# Reading a nanobody interface with a bacterial transcriptional regulatory protein

The target is a bacterial transcriptional regulatory protein: MRFFLKGVAETASKGRDVFGQILHLRTEAEQQILSLGKRAPTARQGLNLLYRNPVVSAGDLATGLAISTPTANALIKDFERLGILRESTGRQKDRVFVFDRYLRLFVS

The starting nanobody, numbered sequentially along its chain: QLQLVESGGGLVQAGGSLRLSCTASGSTYNMGWFRQGPGKEREFVAYIRGSDGKTYYADSVKGRFTISRDNAKNTLYLQMNSLKSEDTAVYYCAAIGPDPSNLLVWGKGTRVTVSS

This is the structural model for those sequences.
């Protein structure tokens, strides 16, 4: 009995910690996005896309959000300033961006 | 819940090659490889997009590493060539299932040590 109850408690606590961290991240990022004014609705859609596709190019955001490439690049700059995206490349084209804050939540 | 099991890690000399595998317990959509070196944060290595199979690489591994998948086996691969001591890390597989409500899941990792 004691061993079983300990195992259940540890599993539940671990799951709750990750879920709580995701909720905190979402709340914090959505508050940061409010600073973007008129661009906030598009940025929120971009954030939602990143939870399912945390590695993207500018073209991926343009296609996924049905926006122009210049608009997607501007959104990426906003997300980099807000700490939502980090570039994993150091080049001028075919740039890759990662939703690092989300990926780090799953540290074992 | 989707489960991921990595394998293929080990000790290898610089300049050598190693192939990592990640077997999923069910259907997957977006998948990738990440790594955590000693004293470092987990970092992006390679990623494959579920919708069209487009691949992405960190600059540090591009040209040396190749990500691929075998849908019949629910298995993701990372072919690592021209290994450097800087590639020493625990390599983690990450994947998300096809359901929009699915959360990203991680494997336990497999250790790769590259000796000089």
């Amino acid at each position: 009995m004691r061993f079983f109850l300990k195992g259940v408690a540890e599993t539940a606590s671990k799951g709750r910690d990750v879920f709580g961290q995701i909720l905190h991240l979402r709340t914090e990022a959505e508050q940061q996005i409010l600073s973007l004014g008129k661009r906030a609705p598009t940025a929120r859609q971009g954030l939602n896309l990143l939870y399912r596709n945390p590695v993207v190019s500018a073209g991926d955001l343009a296609t996924g959000l049905a926006i122009s490439t210049p608009t997607a690049n501007a959104l990426i700059k906003d997300f980099e300033r807000l700490g939502i995206l980090r570039e994993s490349t150091g080049r001028q084209k075919d740039r890759v961006f990662v939703f690092d804050r989300y990926l780090r939540l799953f540290v074992s | 819940q989707l489960q991921l099991v990595e394998s293929g890690g080990g000790l290898v000399q610089a300049g050598g090659s190693l192939r990592l595998s990640c077997t999923a317990s069910g259907s997957t959509y977006n998948m990738g490889w990440f790594r955590q070196g000693p004293g470092k944060e987990r970092e992006f290595v390679a990623y494959i997009r579920g919708s069209d199979g487009k691949t992405y690489y960190a600059d540090s591994v591009k040209g040396r590493f190749t990500i691929s998948r075998d849908n019949a086996k629910n298995t993701l691969y990372l072919q690592m060539n021209s290994l450097k001591s800087e590639d020493t890390a625990v390599y983690y597989c990450a994947a998300i299932g096809p359901d929009p409500s699915n959360l990203l899941v991680w494997g336990k990792g497999t250790r790769v040590t590259v000796s000089s």

Every structure and binding effect here is computed rather than measured.

## The framework face and the CDR loops

Problem: Is Y47F a neutral change as far as binding goes?

Solution: No, it is predicted to be highly detrimental. The binder's framework residue Tyr47 hydrogen-bonds to target Asn53 and rests against the Asn53–Val55 loop. Phenylalanine keeps target Pro54 and Val55 but loses Asn53, and the nanobody shifts. The missing hydroxyl probably helps set the docking position.

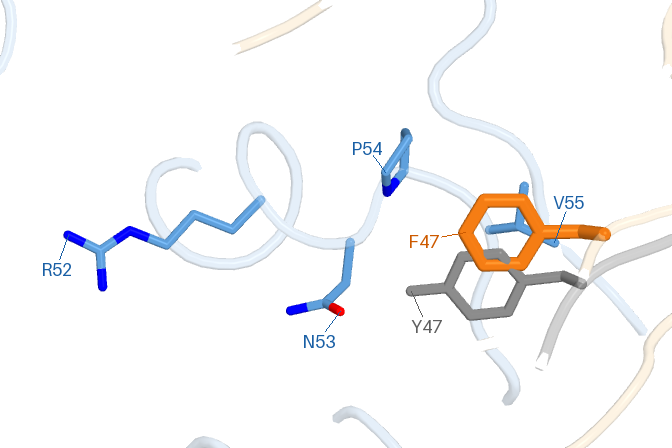
Y47F beside target Asn53, Pro54 and Val55, with the old side chain gray, the new one orange and target residues blue. Dashes in these pictures mark polar contacts in a single prediction; the text follows the consensus of the predictions, so the two can differ.

Problem: Would ordering Y47V+D99E+L104F give us a better binder?

Solution: No, a far worse one is predicted. The original residues reach target Asn53, Arg52 and Phe106, respectively, but the variant has no reliable docking position. Losing binder Tyr47 is a plausible cause, though the substitutions cannot be separated.

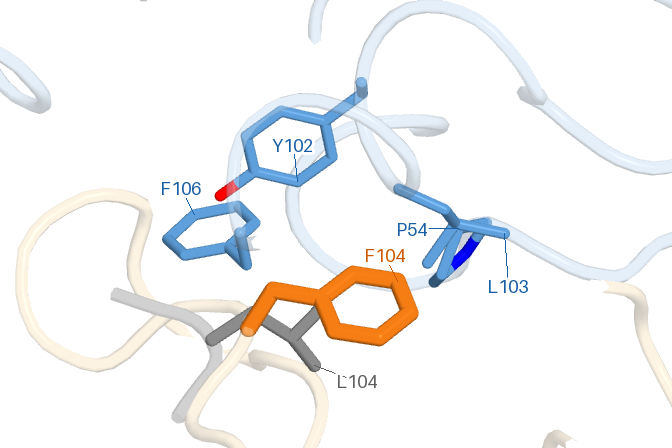
L104F, overlaid on the earlier pose, near target Tyr102, Leu103 and Phe106.

Problem: Our budget covers only variants that improve binding. Does Y29A+P100G+L104V qualify?

Solution: It does; predicted binding goes up, and this becomes the baseline. Binder Tyr29 and Pro100 only graze target Arg52, and their replacements make no lasting contact. In CDR3, Val104 keeps leucine's packing on target Tyr102 and Phe106 and adds Leu103. Elsewhere, hydrogen bonds to target Asn53 and Ser57 appear while several Arg52 contacts go. No single substitution can take the credit.

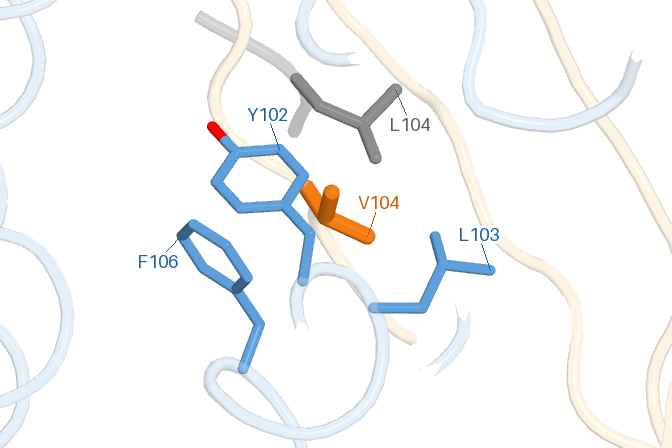
L104V against target Tyr102, Leu103 and Phe106.

Problem: How does V104W alter the interaction with the target?

Solution: The modelled interaction is enhanced, and Trp104 joins the baseline. It retains valine's contacts with target Tyr102, Leu103 and Phe106, reaches Pro54, and hydrogen-bonds to the Tyr51 backbone. An indole seems to suit this site because it offers both a broad nonpolar surface and an NH donor.

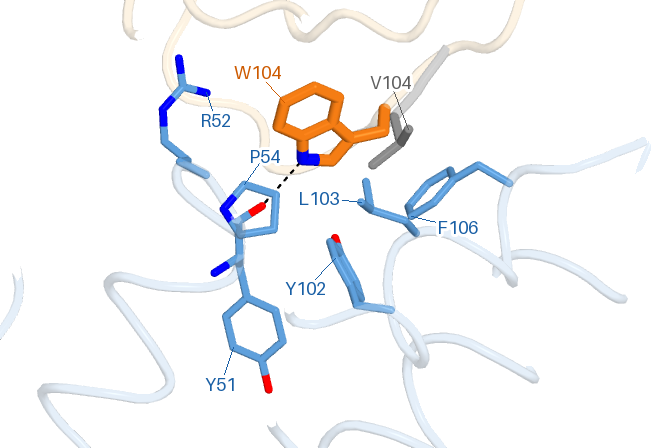
V104W among target Tyr51, Pro54, Tyr102, Leu103 and Phe106.

Problem: Could Y47I+G97W+G100W weaken the interaction?

Solution: Yes, a large weakening is predicted. Binder Ile47 keeps only target Val55, giving up Asn53 and Pro54. Neither new tryptophan finds a steady partner, the backbone bond from binder position 97 to target Arg52 disappears, and the nanobody moves. Added bulk does not guarantee added contact.

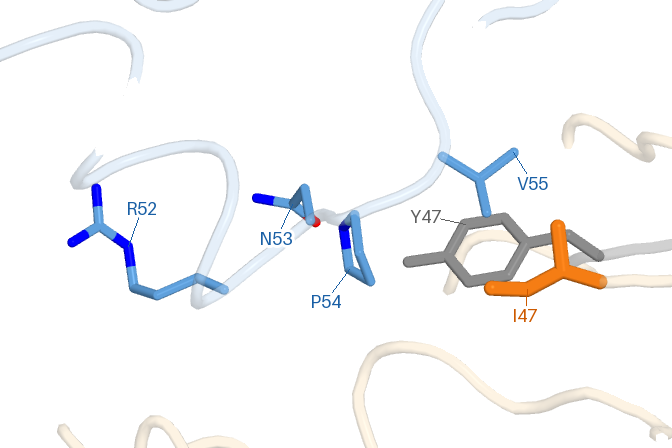
Y47I beside target Asn53, Pro54 and Val55.

Problem: Is Y56V+P98V+S101T neutral for binding?

Solution: No, it is computed to be detrimental. Binder Tyr56 hydrogen-bonds to target Asp60 and lies against Val55, Val56 and Val96; valine reaches only Val55 and Val96. Binder Phe44 also loses packing. Positions 98 and 101 merely brush the target before and after, so Y56V is the likeliest cause.

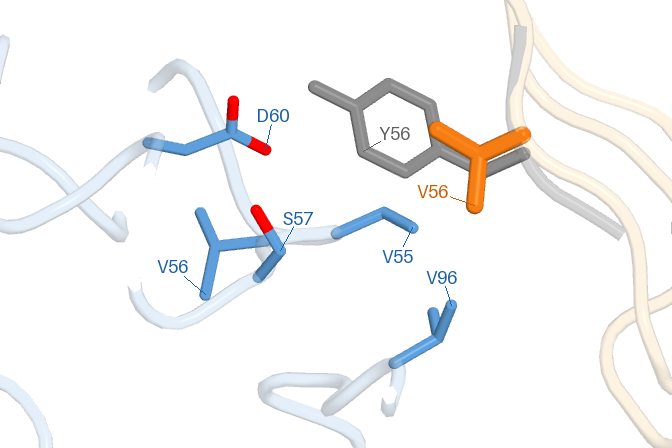
Y56V near target Val55, Val56, Asp60 and Val96.

## CDR3 and the target helices

Problem: Would W104P give us a better binder than the baseline?

Solution: No, a much worse one is expected. Proline still meets target Tyr102, Leu103 and Phe106, but loses Pro54 and the Tyr51 hydrogen bond. Its small ring cannot span the site as tryptophan does, and it may also constrain the binder's loop unfavorably.

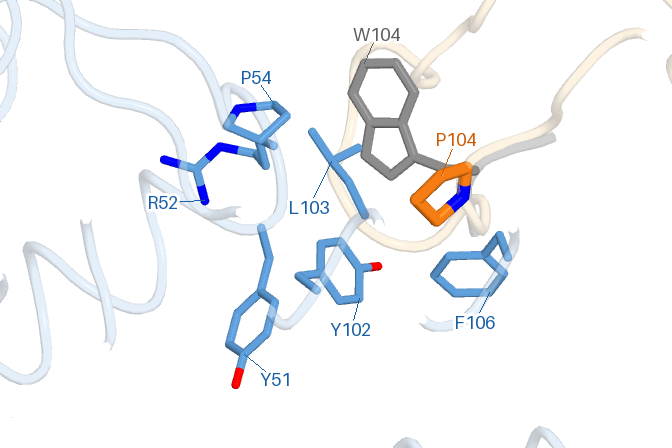
W104P among target Tyr51, Pro54, Tyr102 and Phe106.

Problem: If we pay only for improvements, does D99Q qualify?

Solution: It doesn't; predicted binding is flat. Binder Asp99 has no steady partner in the baseline, and glutamine only skims target Arg52. The charge here seems to matter little.

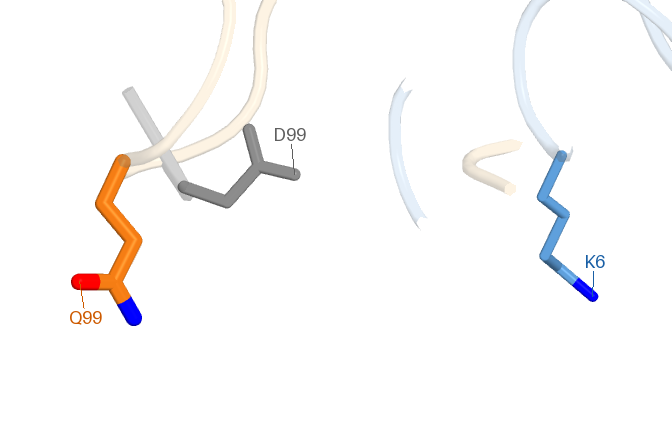
D99Q with target Lys6.

Problem: What does Y47L+I96L+W104F do to the interaction?

Solution: It is greatly diminished in the prediction. No dependable pose emerges, so we cannot read new contacts. The variant removes the side chains that hydrogen-bond to target Asn53 and Tyr51, a plausible explanation, while the contribution of I96L beside target Arg52 is unknown.

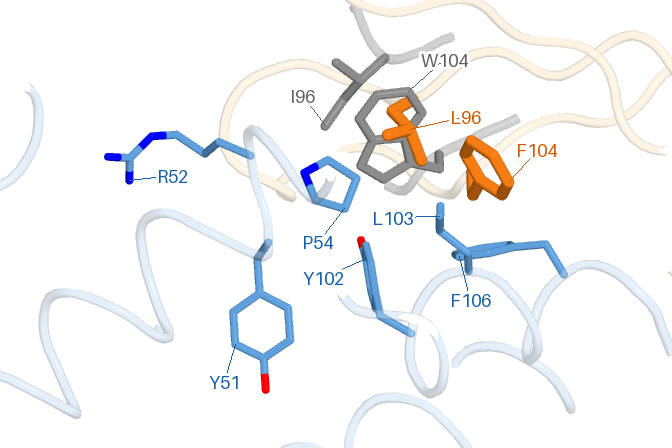
W104F and I96L near target Tyr51, Arg52, Pro54 and Phe106.

Problem: Could S101L weaken binding?

Solution: Unlikely; it is predicted to stay similar. Binder Ser101 grazes target Phe3 and Arg52, whereas leucine rests on Gly7 and bonds through its backbone to Arg26. Binder Gly97 meanwhile loses its bond to target Arg52, perhaps offsetting the gain. The baseline keeps serine.

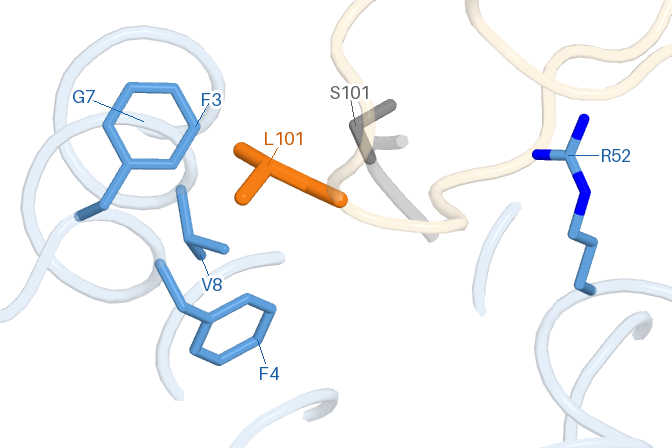
S101L near target Phe3, Gly7 and Arg52.

Problem: Is W104F, on its own, a neutral change?

Solution: No, it is predicted to be strongly detrimental. Phenylalanine still covers target Pro54, Leu103 and Phe106, but loses Tyr102 and cannot donate the hydrogen bond to Tyr51. An aromatic ring alone appears insufficient: tryptophan's reach, its NH, or both probably matter.

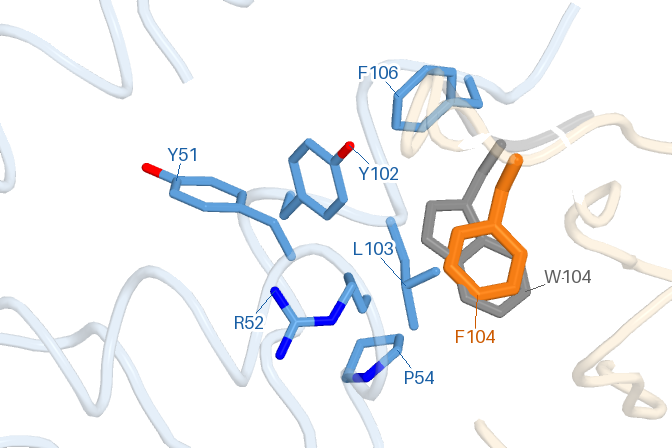
W104F among target Tyr51, Pro54, Tyr102 and Phe106.

Problem: Would ordering S101Y get us a better binder?

Solution: No, the prediction is an equivalent one. Tyrosine settles against target Phe3 and Gly7 and makes a backbone bond to Arg26. As with leucine, binder Gly97 lets go of target Arg52, so contacts are exchanged without evident benefit.

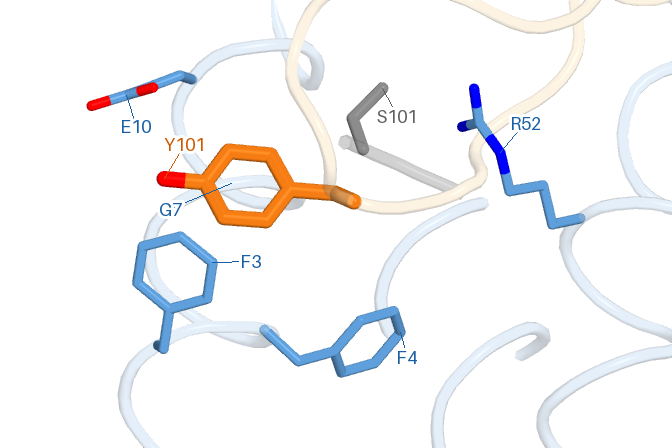
S101Y near target Phe3, Gly7 and Arg52.

## Around target Tyr51 and Arg52

Problem: Does G100E earn a place in a budget reserved for improvements?

Solution: It doesn't; computed binding stays level. Like glycine, glutamate only brushes target Arg52, although binder Asp99 gains a backbone bond to that arginine. A nearby opposite charge does not ensure a salt bridge.

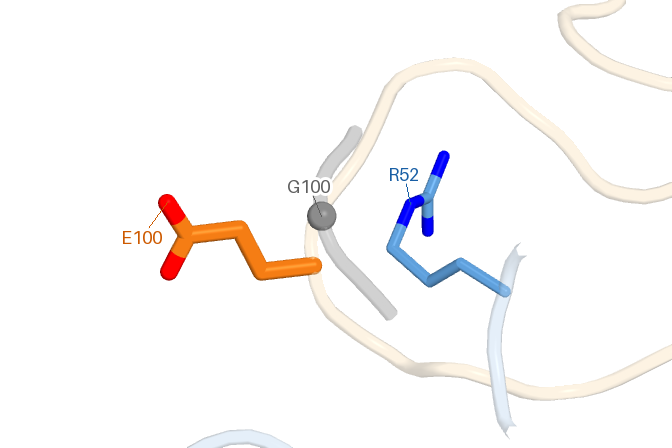
G100E beside target Arg52.

Problem: How does K54Q+G100Y+N102V change the interaction?

Solution: The predicted interaction is diminished. Replacing binder Lys54 removes a salt bridge to target Asp60, and binder Tyr56 loses some packing nearby. Binder Val102 keeps asparagine's contacts with target Tyr51 and Tyr102 but drops Arg52, which the new Tyr100 only grazes. The lost charge pair is a reasonable suspect, though it is not tested alone.

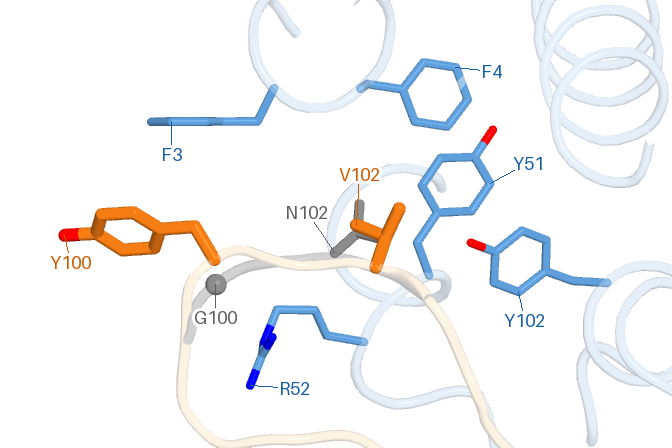
N102V and G100Y near target Tyr51, Arg52 and Tyr102.

Problem: Might N102Q loosen the complex?

Solution: Unlikely; binding is expected to stay similar. Glutamine preserves the packing on target Tyr51 and the backbone bond to target Tyr102, trading contact with Arg52 for a hydrogen bond to Arg26. Either amide seems to fit.

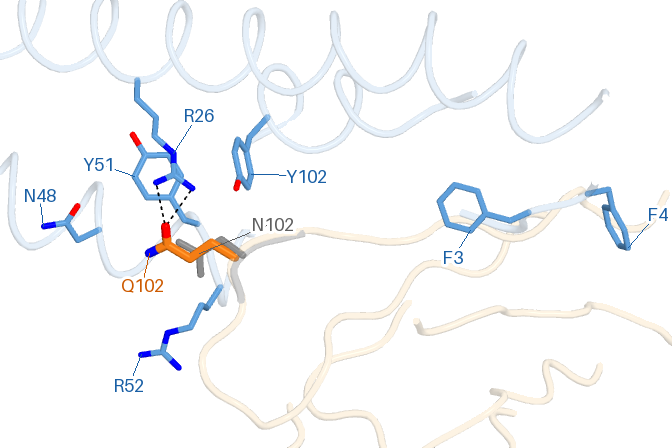
N102Q near target Arg26, Tyr51, Arg52 and Tyr102.

Problem: Is I96Y neutral as far as binding goes?

Solution: No, it is predicted to be detrimental. Both residues lie against target Arg52, but with tyrosine, binder Gly97 loses its Arg52 bond and binder Asn102 loses its packing on target Tyr51. The larger ring may disturb the surrounding loop.

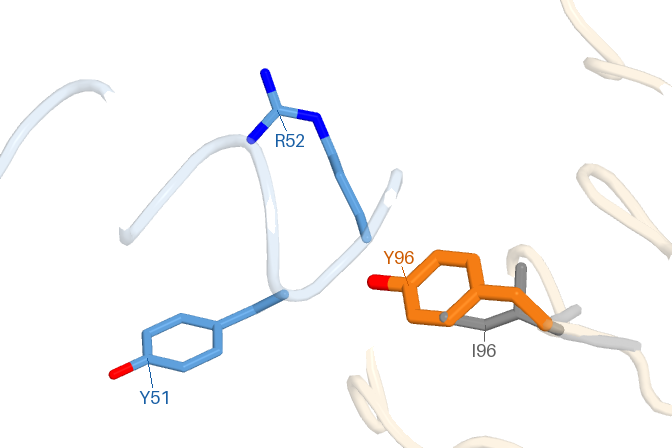
I96Y beside target Tyr51 and Arg52.

Problem: Would I96V give us a better binder than we have now?

Solution: No, an equivalent one is predicted. Valine reduces the packing on target Arg52 to a light touch, while binder Glu41 gains a salt bridge to target Arg104. This position seems to tolerate trimming better than enlargement.

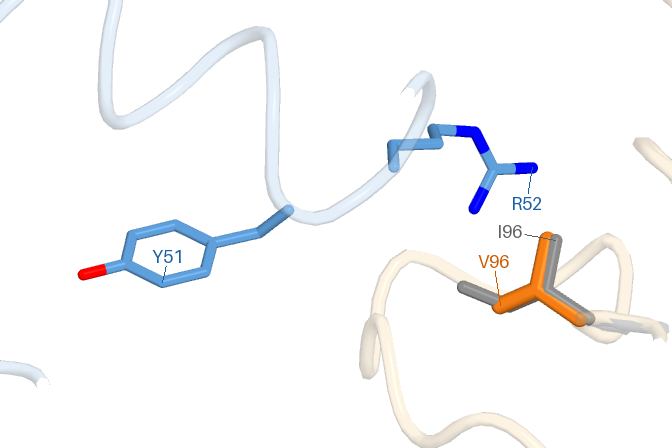
I96V beside target Tyr51 and Arg52.

## The whole interface

The best design carries Y29A+P100G+L104W relative to the starting nanobody and is predicted to bind far better: QLQLVESGGGLVQAGGSLRLSCTASGSTANMGWFRQGPGKEREFVAYIRGSDGKTYYADSVKGRFTISRDNAKNTLYLQMNSLKSEDTAVYYCAAIGPDGSNLWVWGKGTRVTVSS

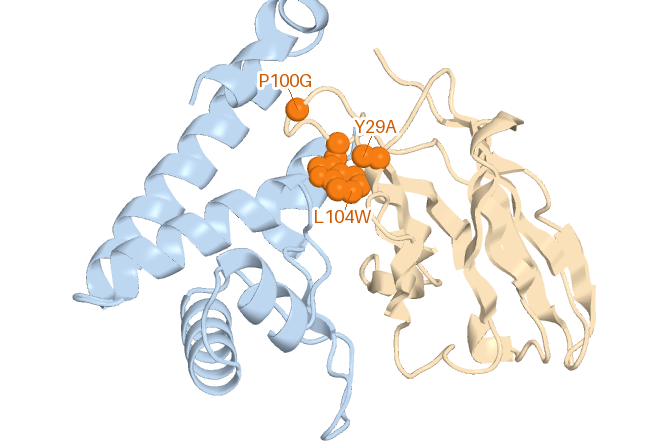
The final complex, with the target pale blue, the binder pale orange and side chains that differ from the start as orange spheres.

What, then, does this target want? The predictions favor aromatic side chains that combine packing with a hydrogen bond. The clearest cases are binder Trp104, which links the target's Tyr51 backbone to its hydrophobic Tyr102–Phe106 helix, and binder Tyr47, whose hydroxyl meets target Asn53. Even phenylalanine is a poor replacement for either.

The predictions also favor keeping binder Tyr56 and the positive Lys54 against target Asp60, although that evidence comes from combined substitutions. Binder position 96 suits a modest branched side chain, and position 102 accepts either amide. Single substitutions at binder positions 99 to 101 bring no predicted gain, even when they add contacts. The changes to avoid are removing the hydroxyl at 47, shrinking the tryptophan at 104, and placing a bulky ring at 96.